The target was a DUF2806 domain-containing protein from an unclassified Aeromonas.

Target sequence: MADLPPPKKESSILSSQEQTLRLARSRGIDGMLTRNSDSTFEQRATFRHLADQAARQRNLEAIMVMASRNCEETAAGGEMDSDWLTRFLQLAEDISMVPMQQLWGRIFAIEIATPGRFSIRALTTLKEMTQREALLFQRI

Starting minibinder sequence: MSKKEKKKHIKFVKYLKKMVKKRIDKEIKDAEKKGDKKAVKKLKKEKKTLTEIFDSVLDSIKN

Computed backbone of the complex, before any changes:
């Protein structure tokens, strides 16, 4: 069987393929790329699920610490909208950058004290803009 | 936190603050065109509160 010829392009193409494999390995999704079968498909899926949940848990717990620091002890009497809370948690679980965890914690503290201050649309916009701008500012 | 990291976080949070305020301002203008006074009032309150939160986060980074 003949070897594939090397790519004609600069190392950037090779770097992209190598980075794809490296990133896939770091997330446990390289199984069909490498055909290294020390683990089963189900074992890899379980590991990935648990790792993802652990990361989300750490993010949410950090946000709740920030929220608690910004709550007054007597302000927790109001009923928070359960749909708002569900959506907040879904959006916040991916927030790993500390200044943003502080921001989201302060949002939670204000909403629990005064329900209806923040629309779900505002939270969605904030998350989308944060993720887009964080990628741009990671370059240096 | 190093001074270099603080500068990066401050620059990012300031930029994000600017972009979020710009988006809310557009939403306010759209609500004004519709004559939706309730939406305008709510959006202005939301903008004010978010601005205060951004400023609090910036103060926390700077000390």
């Amino acid at each position: 069987m003949a070897d594939l010829p090397p790519p004609k392009k600069e190392s950037s193409i090779l770097s992209s393929q190598e980075q794809t494999l490296r990133l896939a390995r770091s997330r446990g999704i390289d199984g069909m790329l490498t055909r290294n079968s020390d683990s089963t498909f189900e074992q890899r899926a379980t590991f990935r699920h648990l790792a993802d949940q652990a990361a989300r848990q750490r993010n949410l717990e950090a946000i709740m610490v920030m929220a608690s620091r910004n709550c007054e002890e007597t302000a927790a009497g109001g009923e928070m909208d359960s749909d708002w809370l569900t959506r907040f948690l879904q959006l916040a679980e991916d927030i790993s950058m500390v200044p943003m965890q502080q921001l989201w914690g302060r949002i939670f503290a204000i909403e629990i004290a005064t329900p209806g201050r923040f629309s779900i649309r505002a939270l969605t916009t904030l998350k989308e803009m944060t993720q887009r701008e964080a990628l741009l500012f990671q370059r240096i | 936190m190093s001074k270099k990291e603080k500068k990066k976080h401050i620059k990012f949070v300031k930029y994000l603050k600017k972009m979020v305020k710009k988006r809310i301002d557009k939403e306010i203008k759209d609500a004004e065109k519709k004559g939706d006074k309730k939406a305008v009032k709510k959006l202005k309150k939301e903008k004010k509160t978010l601005t205060e939160i951004f400023d609090s986060v910036l103060d926390s980074i700077k000390n």

All structures and binding changes here were computed predictions, not laboratory measurements.

The first design swapped Lys45 to Asp in the binder's second helix, where the lysine had no steady target contact. Carrying this swap, the binder was predicted to attach more firmly, and it became the incumbent. Asp45 made no steady contact either, so the contacts did not explain the gain.

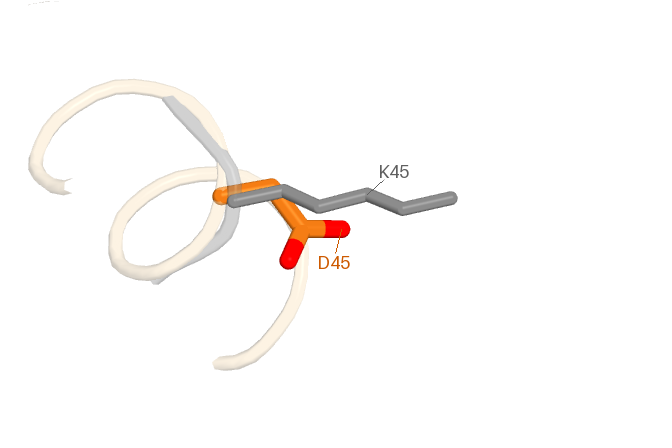
Lys45 to Asp, with the old side chain gray and the new orange; target residues, blue in close-ups, were too distant to draw. Throughout, dashed lines are the polar contacts of just the one model drawn; some don't hold up in repeat predictions, and the text doesn't count them.

Glu46 to Asp shortened a second-helix side chain that hydrogen-bonded to target Ser119, including its backbone. The computed binding call was weaker than the incumbent. Asp46 only grazed target Arg117, Ser119 and Ala122. It kept the charge but, one methylene shorter, probably lacked the reach for those bonds.

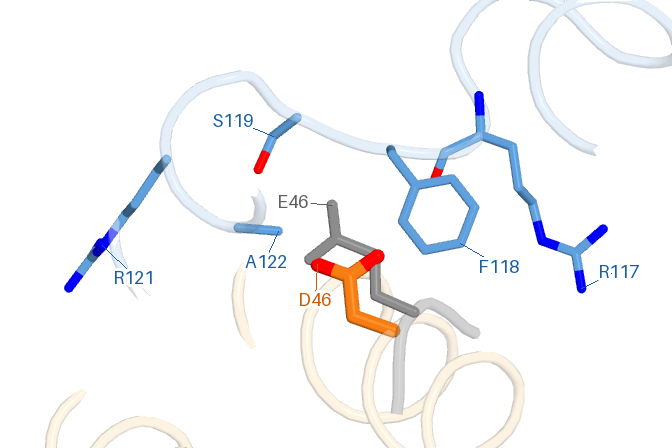
Glu46 to Asp beside target Arg117, Ser119 and Ala122.

Phe12 to Val came with Ile61 to Val. On the first helix, Phe12 lay against target Met97, Met100, Glu133, Ala134 and Phe137; on the second, Ile61 touched target Pro99. With both swaps, predicted binding was comparable, and the incumbent stayed. Val61 kept its contact, while Val12 retained only target Met97 and Glu133, suggesting that the ring's broad coverage was dispensable.

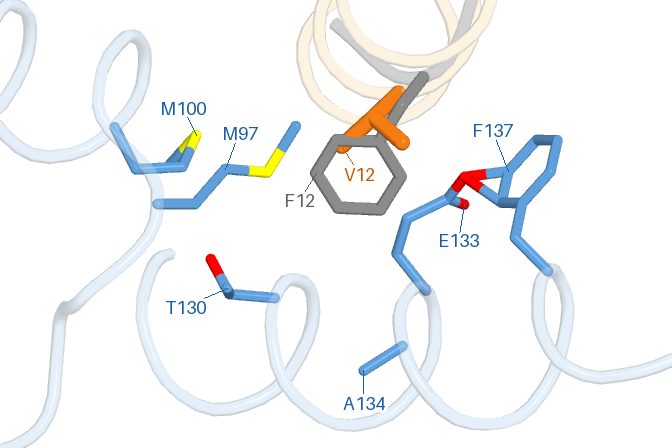
Phe12 to Val near target Met97, Met100, Glu133 and Phe137.

Lys11 to Gly and Tyr15 to Trp changed two first-helix residues resting on target Phe137; the tyrosine also touched target Glu133. The pair made a looser binder in the prediction. Gly11 hardly reached target Phe137, and Trp15 kept only target Glu133. Lost packing or glycine's poor helix propensity could have been responsible.

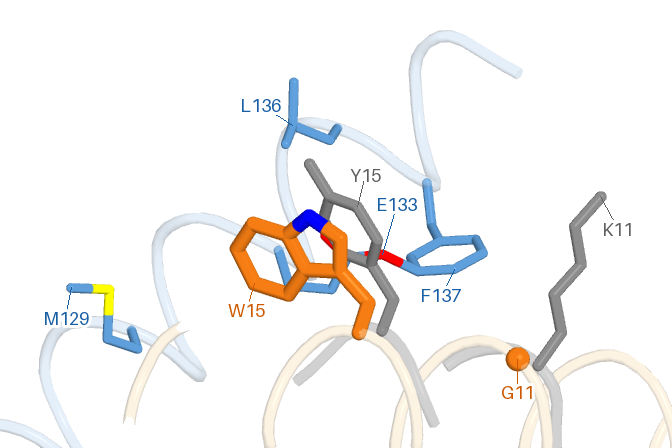
Lys11 to Gly and Tyr15 to Trp near target Glu133 and Phe137.

Val57 to Leu enlarged a second-helix residue seated against target Pro99, Gln102 and Leu103. Carrying leucine, the binder was predicted to attach far less firmly. Leu57 kept those partners, but binder His9, Lys42 and Ser56 lost contacts with target Met97, Gly116 and Arg106, respectively. Extra bulk in a snug site may have shifted the whole binder.

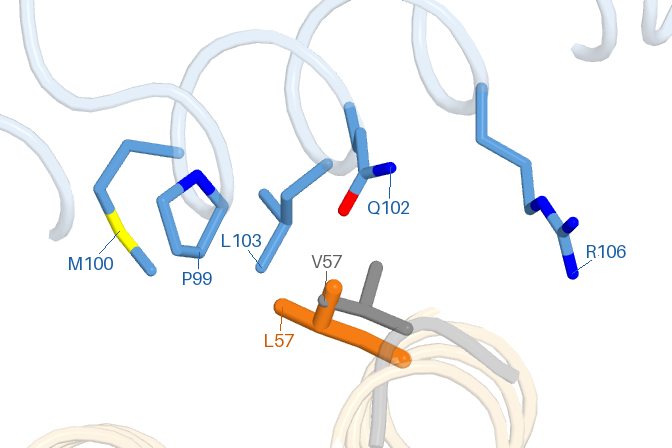
Val57 to Leu beside target Pro99, Gln102 and Leu103.

Met19 to Lys replaced a first-helix residue that brushed target Met129 and Glu133. The computed call was essentially unchanged, and the incumbent remained. Lys19 met the same residues just as lightly, apparently too peripheral for its charge to matter.

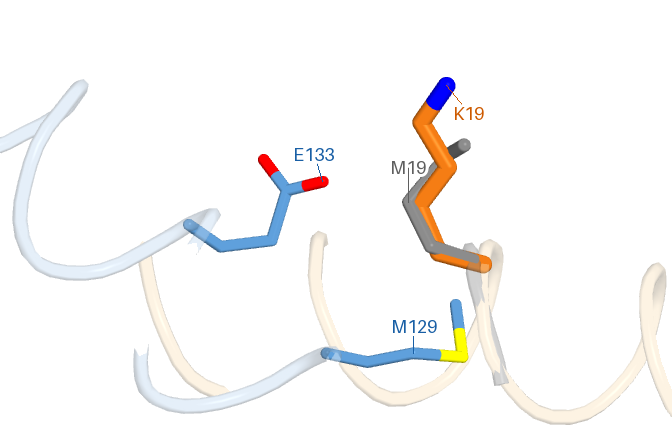
Met19 to Lys near target Met129 and Glu133.

Val13 to Tyr and Phe54 to Met altered one residue on each helix. Val13 had skimmed target Pro99, and Phe54 had rested on target Leu103. With both made, binding was expected to be much poorer. Tyr13 reached target Met100 and Met54 kept its partner, but binder His9, Lys11 and Val20 lost target Pro99, Phe137 and Met129, respectively. The first helix seemed to have shifted, though neither swap could be blamed alone.

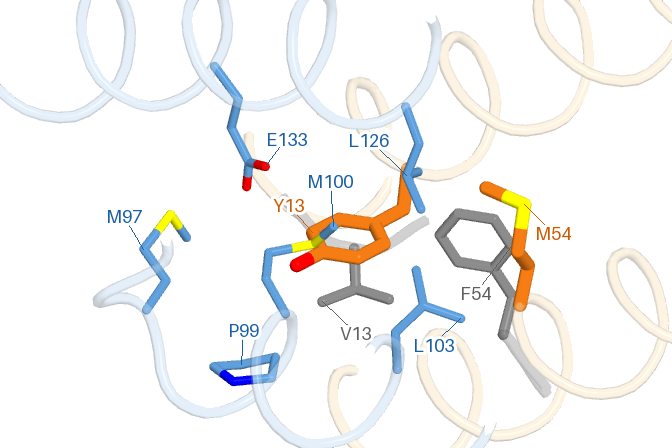
Val13 to Tyr and Phe54 to Met near target Pro99, Met100 and Leu103.

His9 to Gln removed a first-helix ring that touched target Met97 and Pro99. The modelled binder was neither tighter nor looser, so the swap was set aside. Gln9 kept only target Pro99, suggesting that the other contact contributed little.

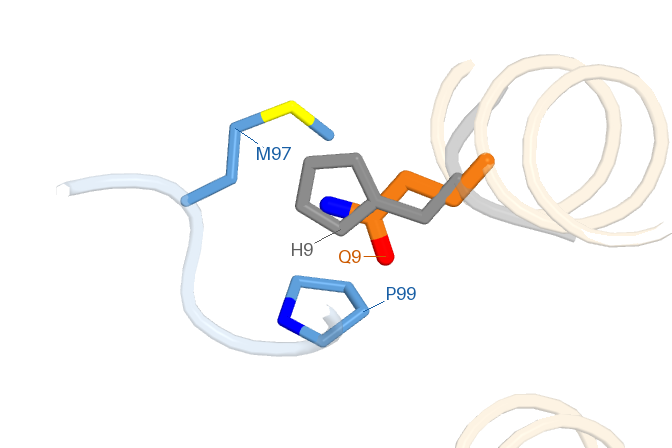
His9 to Gln beside target Met97 and Pro99.

Phe12 to Trp was paired with Ile53 to Phe. Phe12 covered the patch including target Met97 and Phe137, while Ile53, on the second helix, nestled among target Leu103, Arg106, Ile107, Ile110 and Phe118. Carrying both, the binder was predicted to attach far less firmly. No reliable bound arrangement emerged, leaving no contacts to read. A ring may have overfilled the isoleucine's site, but the tryptophan could also have contributed.

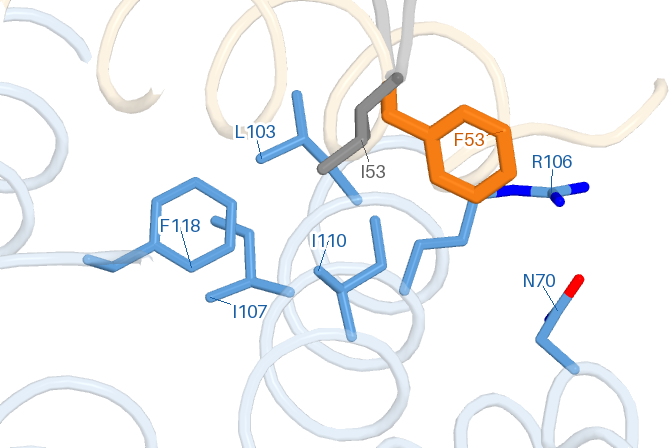
Ile53 to Phe, overlaid on the incumbent's pose among target Leu103, Ile107, Ile110 and Phe118.

Phe12 to Tyr added a hydroxyl to the ring lying on target Met97, Met100, Glu133, Ala134 and Phe137. The computed call was level with the incumbent, which was retained. Tyr12 lost target Ala134 and hydrogen-bonded to the backbone of target Thr130. That bond may only have repaid the cost of taking the hydroxyl out of water.

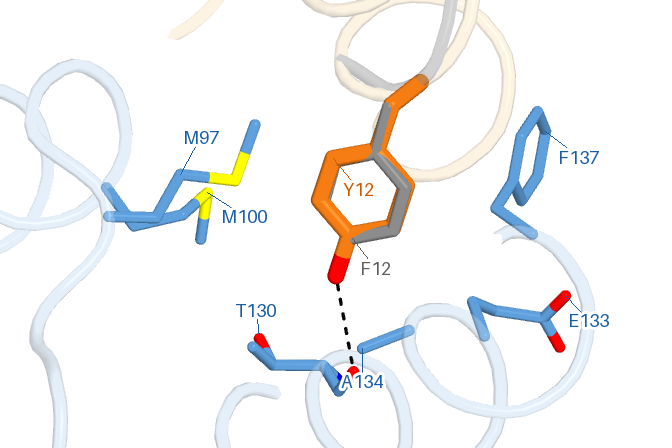
Phe12 to Tyr near target Thr130, Ala134 and Phe137.

Val13 to Phe came with Tyr15 to Arg. The valine had only grazed target Pro99, while the tyrosine lay on target Glu133 and Phe137. With these swaps, predicted binding was better, and this design, still carrying Asp45, became the incumbent. Phe13 spread across target Met97, Pro99, Met100 and Leu103, and Arg15 formed a salt bridge with target Glu133. Binder Ser60 also gained a hydrogen bond to target Gln102. Covering a hydrophobic patch and pairing opposite charges could both have helped, but neither swap was tested alone. The earlier Tyr13 design differed in its hydroxyl and its companion swap, so a ring here was no guarantee.

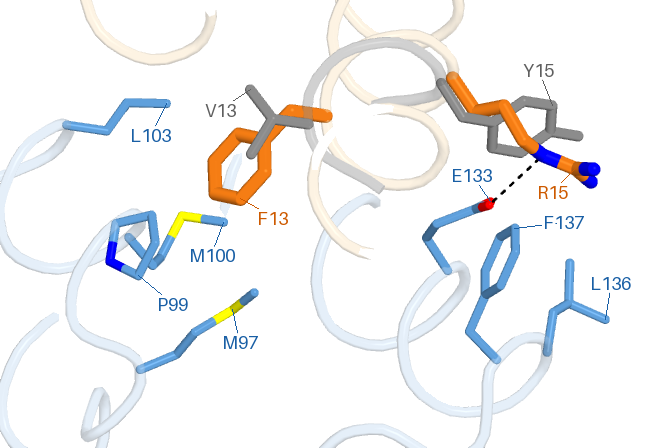
Val13 to Phe and Tyr15 to Arg near target Met97, Pro99, Met100, Leu103 and Glu133.

Thr49 to Lys changed a second-helix residue that touched target Ile110 and Phe118 and hydrogen-bonded to target Arg117. The swap left the modelled binder about as tight as before and was not kept. Lys49 lost that bond and the target Ile110 contact, and brought positive charge near the arginine. Its flexibility may have softened the repulsion.

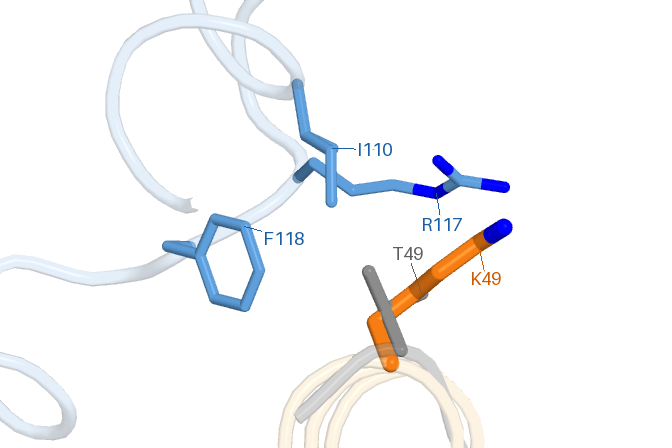
Thr49 to Lys beside target Ile110, Arg117 and Phe118.

Arg23 to Phe accompanied Lys62 to Ala. On the first helix, Arg23 touched target Thr125 and formed a salt bridge with target Glu128, but sat near the like-charged target Arg132. Lys62, near the binder's end, had no steady partner. Carrying both swaps, the binder was predicted to attach about equally firmly, and the incumbent stood. Phe23 kept target Thr125, and Ala62 stayed free. Removing an attraction and a repulsion together may have evened out.

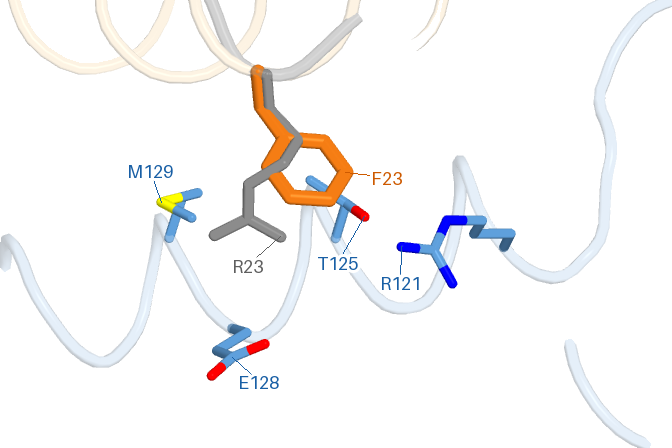
Arg23 to Phe near target Thr125 and Glu128.

Arg15 to Pro and Glu46 to Asn replaced the binder's salt-bridge partner for target Glu133 and its hydrogen-bond partner for target Ser119. The computed call was greatly weakened binding. Pro15 still touched the glutamate without a bridge, and Asn46 merely brushed target Arg117. Both polar anchors were gone, and proline may also have distorted the helix; their shares could not be separated.

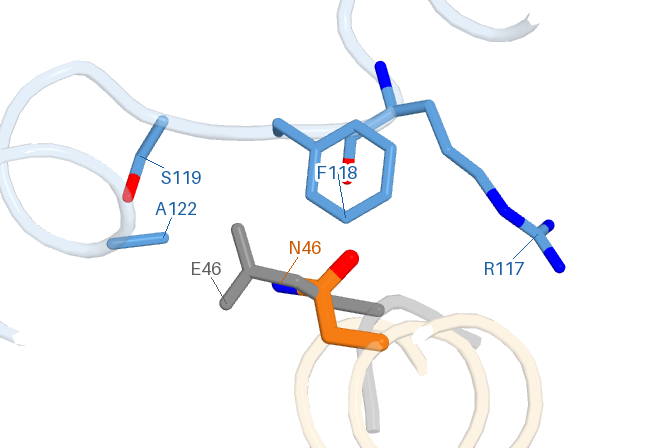
Glu46 to Asn beside target Arg117, Phe118 and Ser119.

Phe54 to Trp enlarged the binder ring resting on target Leu103. With this swap, binding was expected to be poorer. Trp54 additionally reached target Leu126, but binder Phe12 lost target Met100 and Phe13 lost target Met97. The larger ring probably gained its contact at the expense of the first helix's fit.

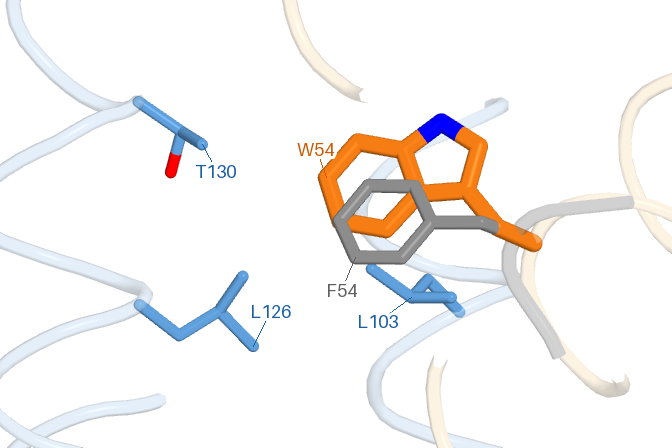
Phe54 to Trp near target Leu103, Leu126 and Thr130.

His9 to Gln returned alongside Asp45 to Ser. In this incumbent, His9 touched target Met97 and Asp45 skimmed target Arg117. The pair made the binder neither tighter nor looser in the prediction and was dropped. Both replacements kept those contacts, suggesting that neither position strictly required its previous side chain.

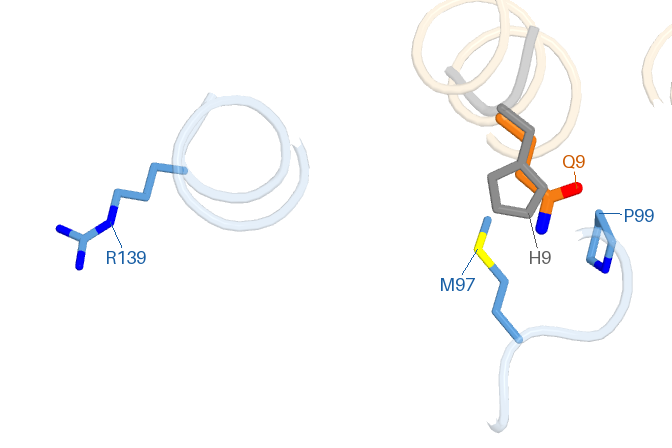
His9 to Gln near target Met97, Pro99 and Arg139.

Phe12 to Tyr was combined with Lys42 to Met. Phe12 still covered the patch including target Met97 and Phe137, while Lys42, on the second helix, grazed target Gly116. Carrying both, the binder was predicted to hold about as firmly, leaving the incumbent in place. Tyr12 again bonded to the backbone of target Thr130, seemingly to little benefit, and Met42 had no steady contact.

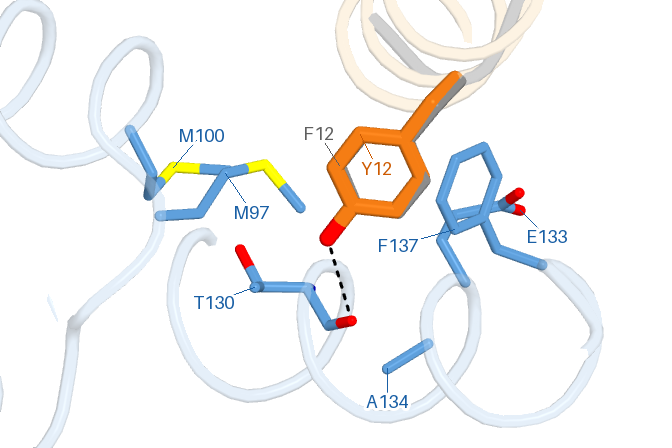
Phe12 to Tyr beside target Met97, Thr130 and Phe137.

Lys26 to Arg changed a first-helix residue with no lasting target contact. The computed call was about the same, and the incumbent stayed. Arg26 preserved the charge and also found no partner, which probably explained the indifference.

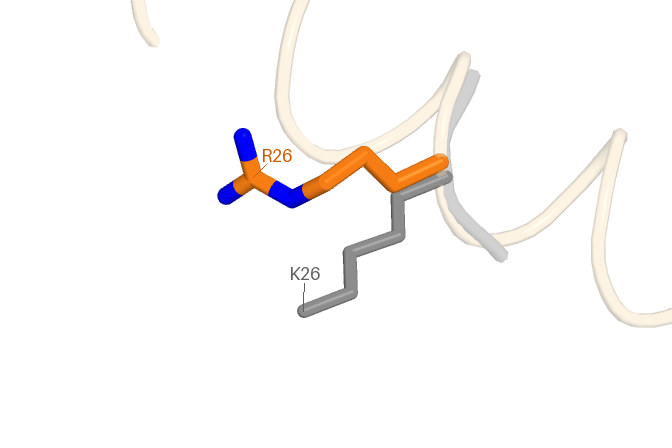
Lys26 to Arg, with no target residue near enough to draw.

Ile53 to Glu introduced an acid where the binder met target Leu103, Arg106, Ile107 and Ile110. With this swap, predicted binding was far poorer, and the binder could not be placed reliably. Burying a charge among mostly hydrophobic side chains probably cost more than the nearby arginine could repay.

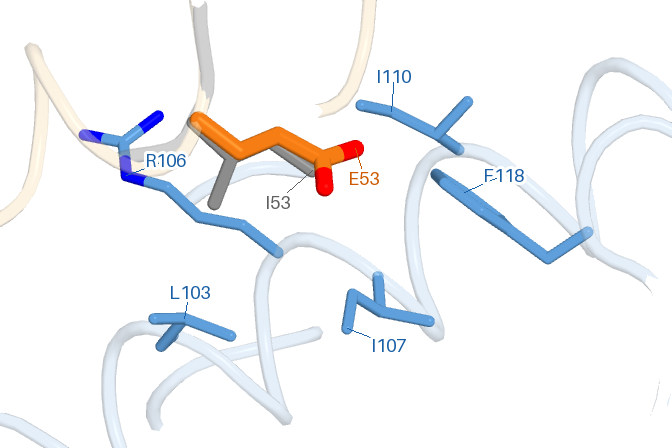
Ile53 to Glu, overlaid on the incumbent's pose among target Leu103, Arg106, Ile107 and Ile110.

The best design overall carried Lys45 to Asp, Val13 to Phe and Tyr15 to Arg. It was predicted to bind better than the start, with a confidently modelled interface.

Final sequence: MSKKEKKKHIKFFKRLKKMVKKRIDKEIKDAEKKGDKKAVKKLKDEKKTLTEIFDSVLDSIKN

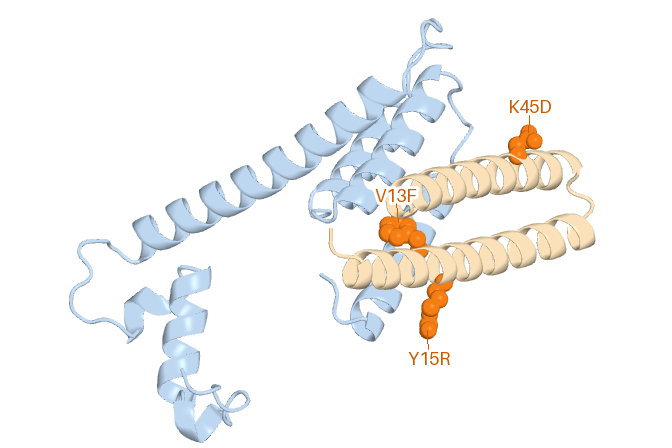
The final complex, with the target pale blue, the binder pale orange and side chains changed from the start as orange spheres.

The predictions favored a closely fitted hydrophobic core, with binder Ile53, Phe54 and Val57 gathered around target Leu103. On the first helix they favored, as a pair, Phe13 on the patch around target Met100 and Arg15 opposite target Glu133. Binder position 46 seemed to need glutamate's reach to hydrogen-bond with target Ser119. Asp45 helped for no evident reason, while binder positions 9, 19, 23, 26, 42, 49, 61 and 62 tolerated the swaps tried, and position 12 accepted valine or tyrosine.

The predictions argued against extra bulk at binder positions 54 and 57, an acid at 53 and a shorter side chain at 46. A ring at 53, and glycine or proline within the first helix, also looked unfavorable, though that evidence came only from paired swaps.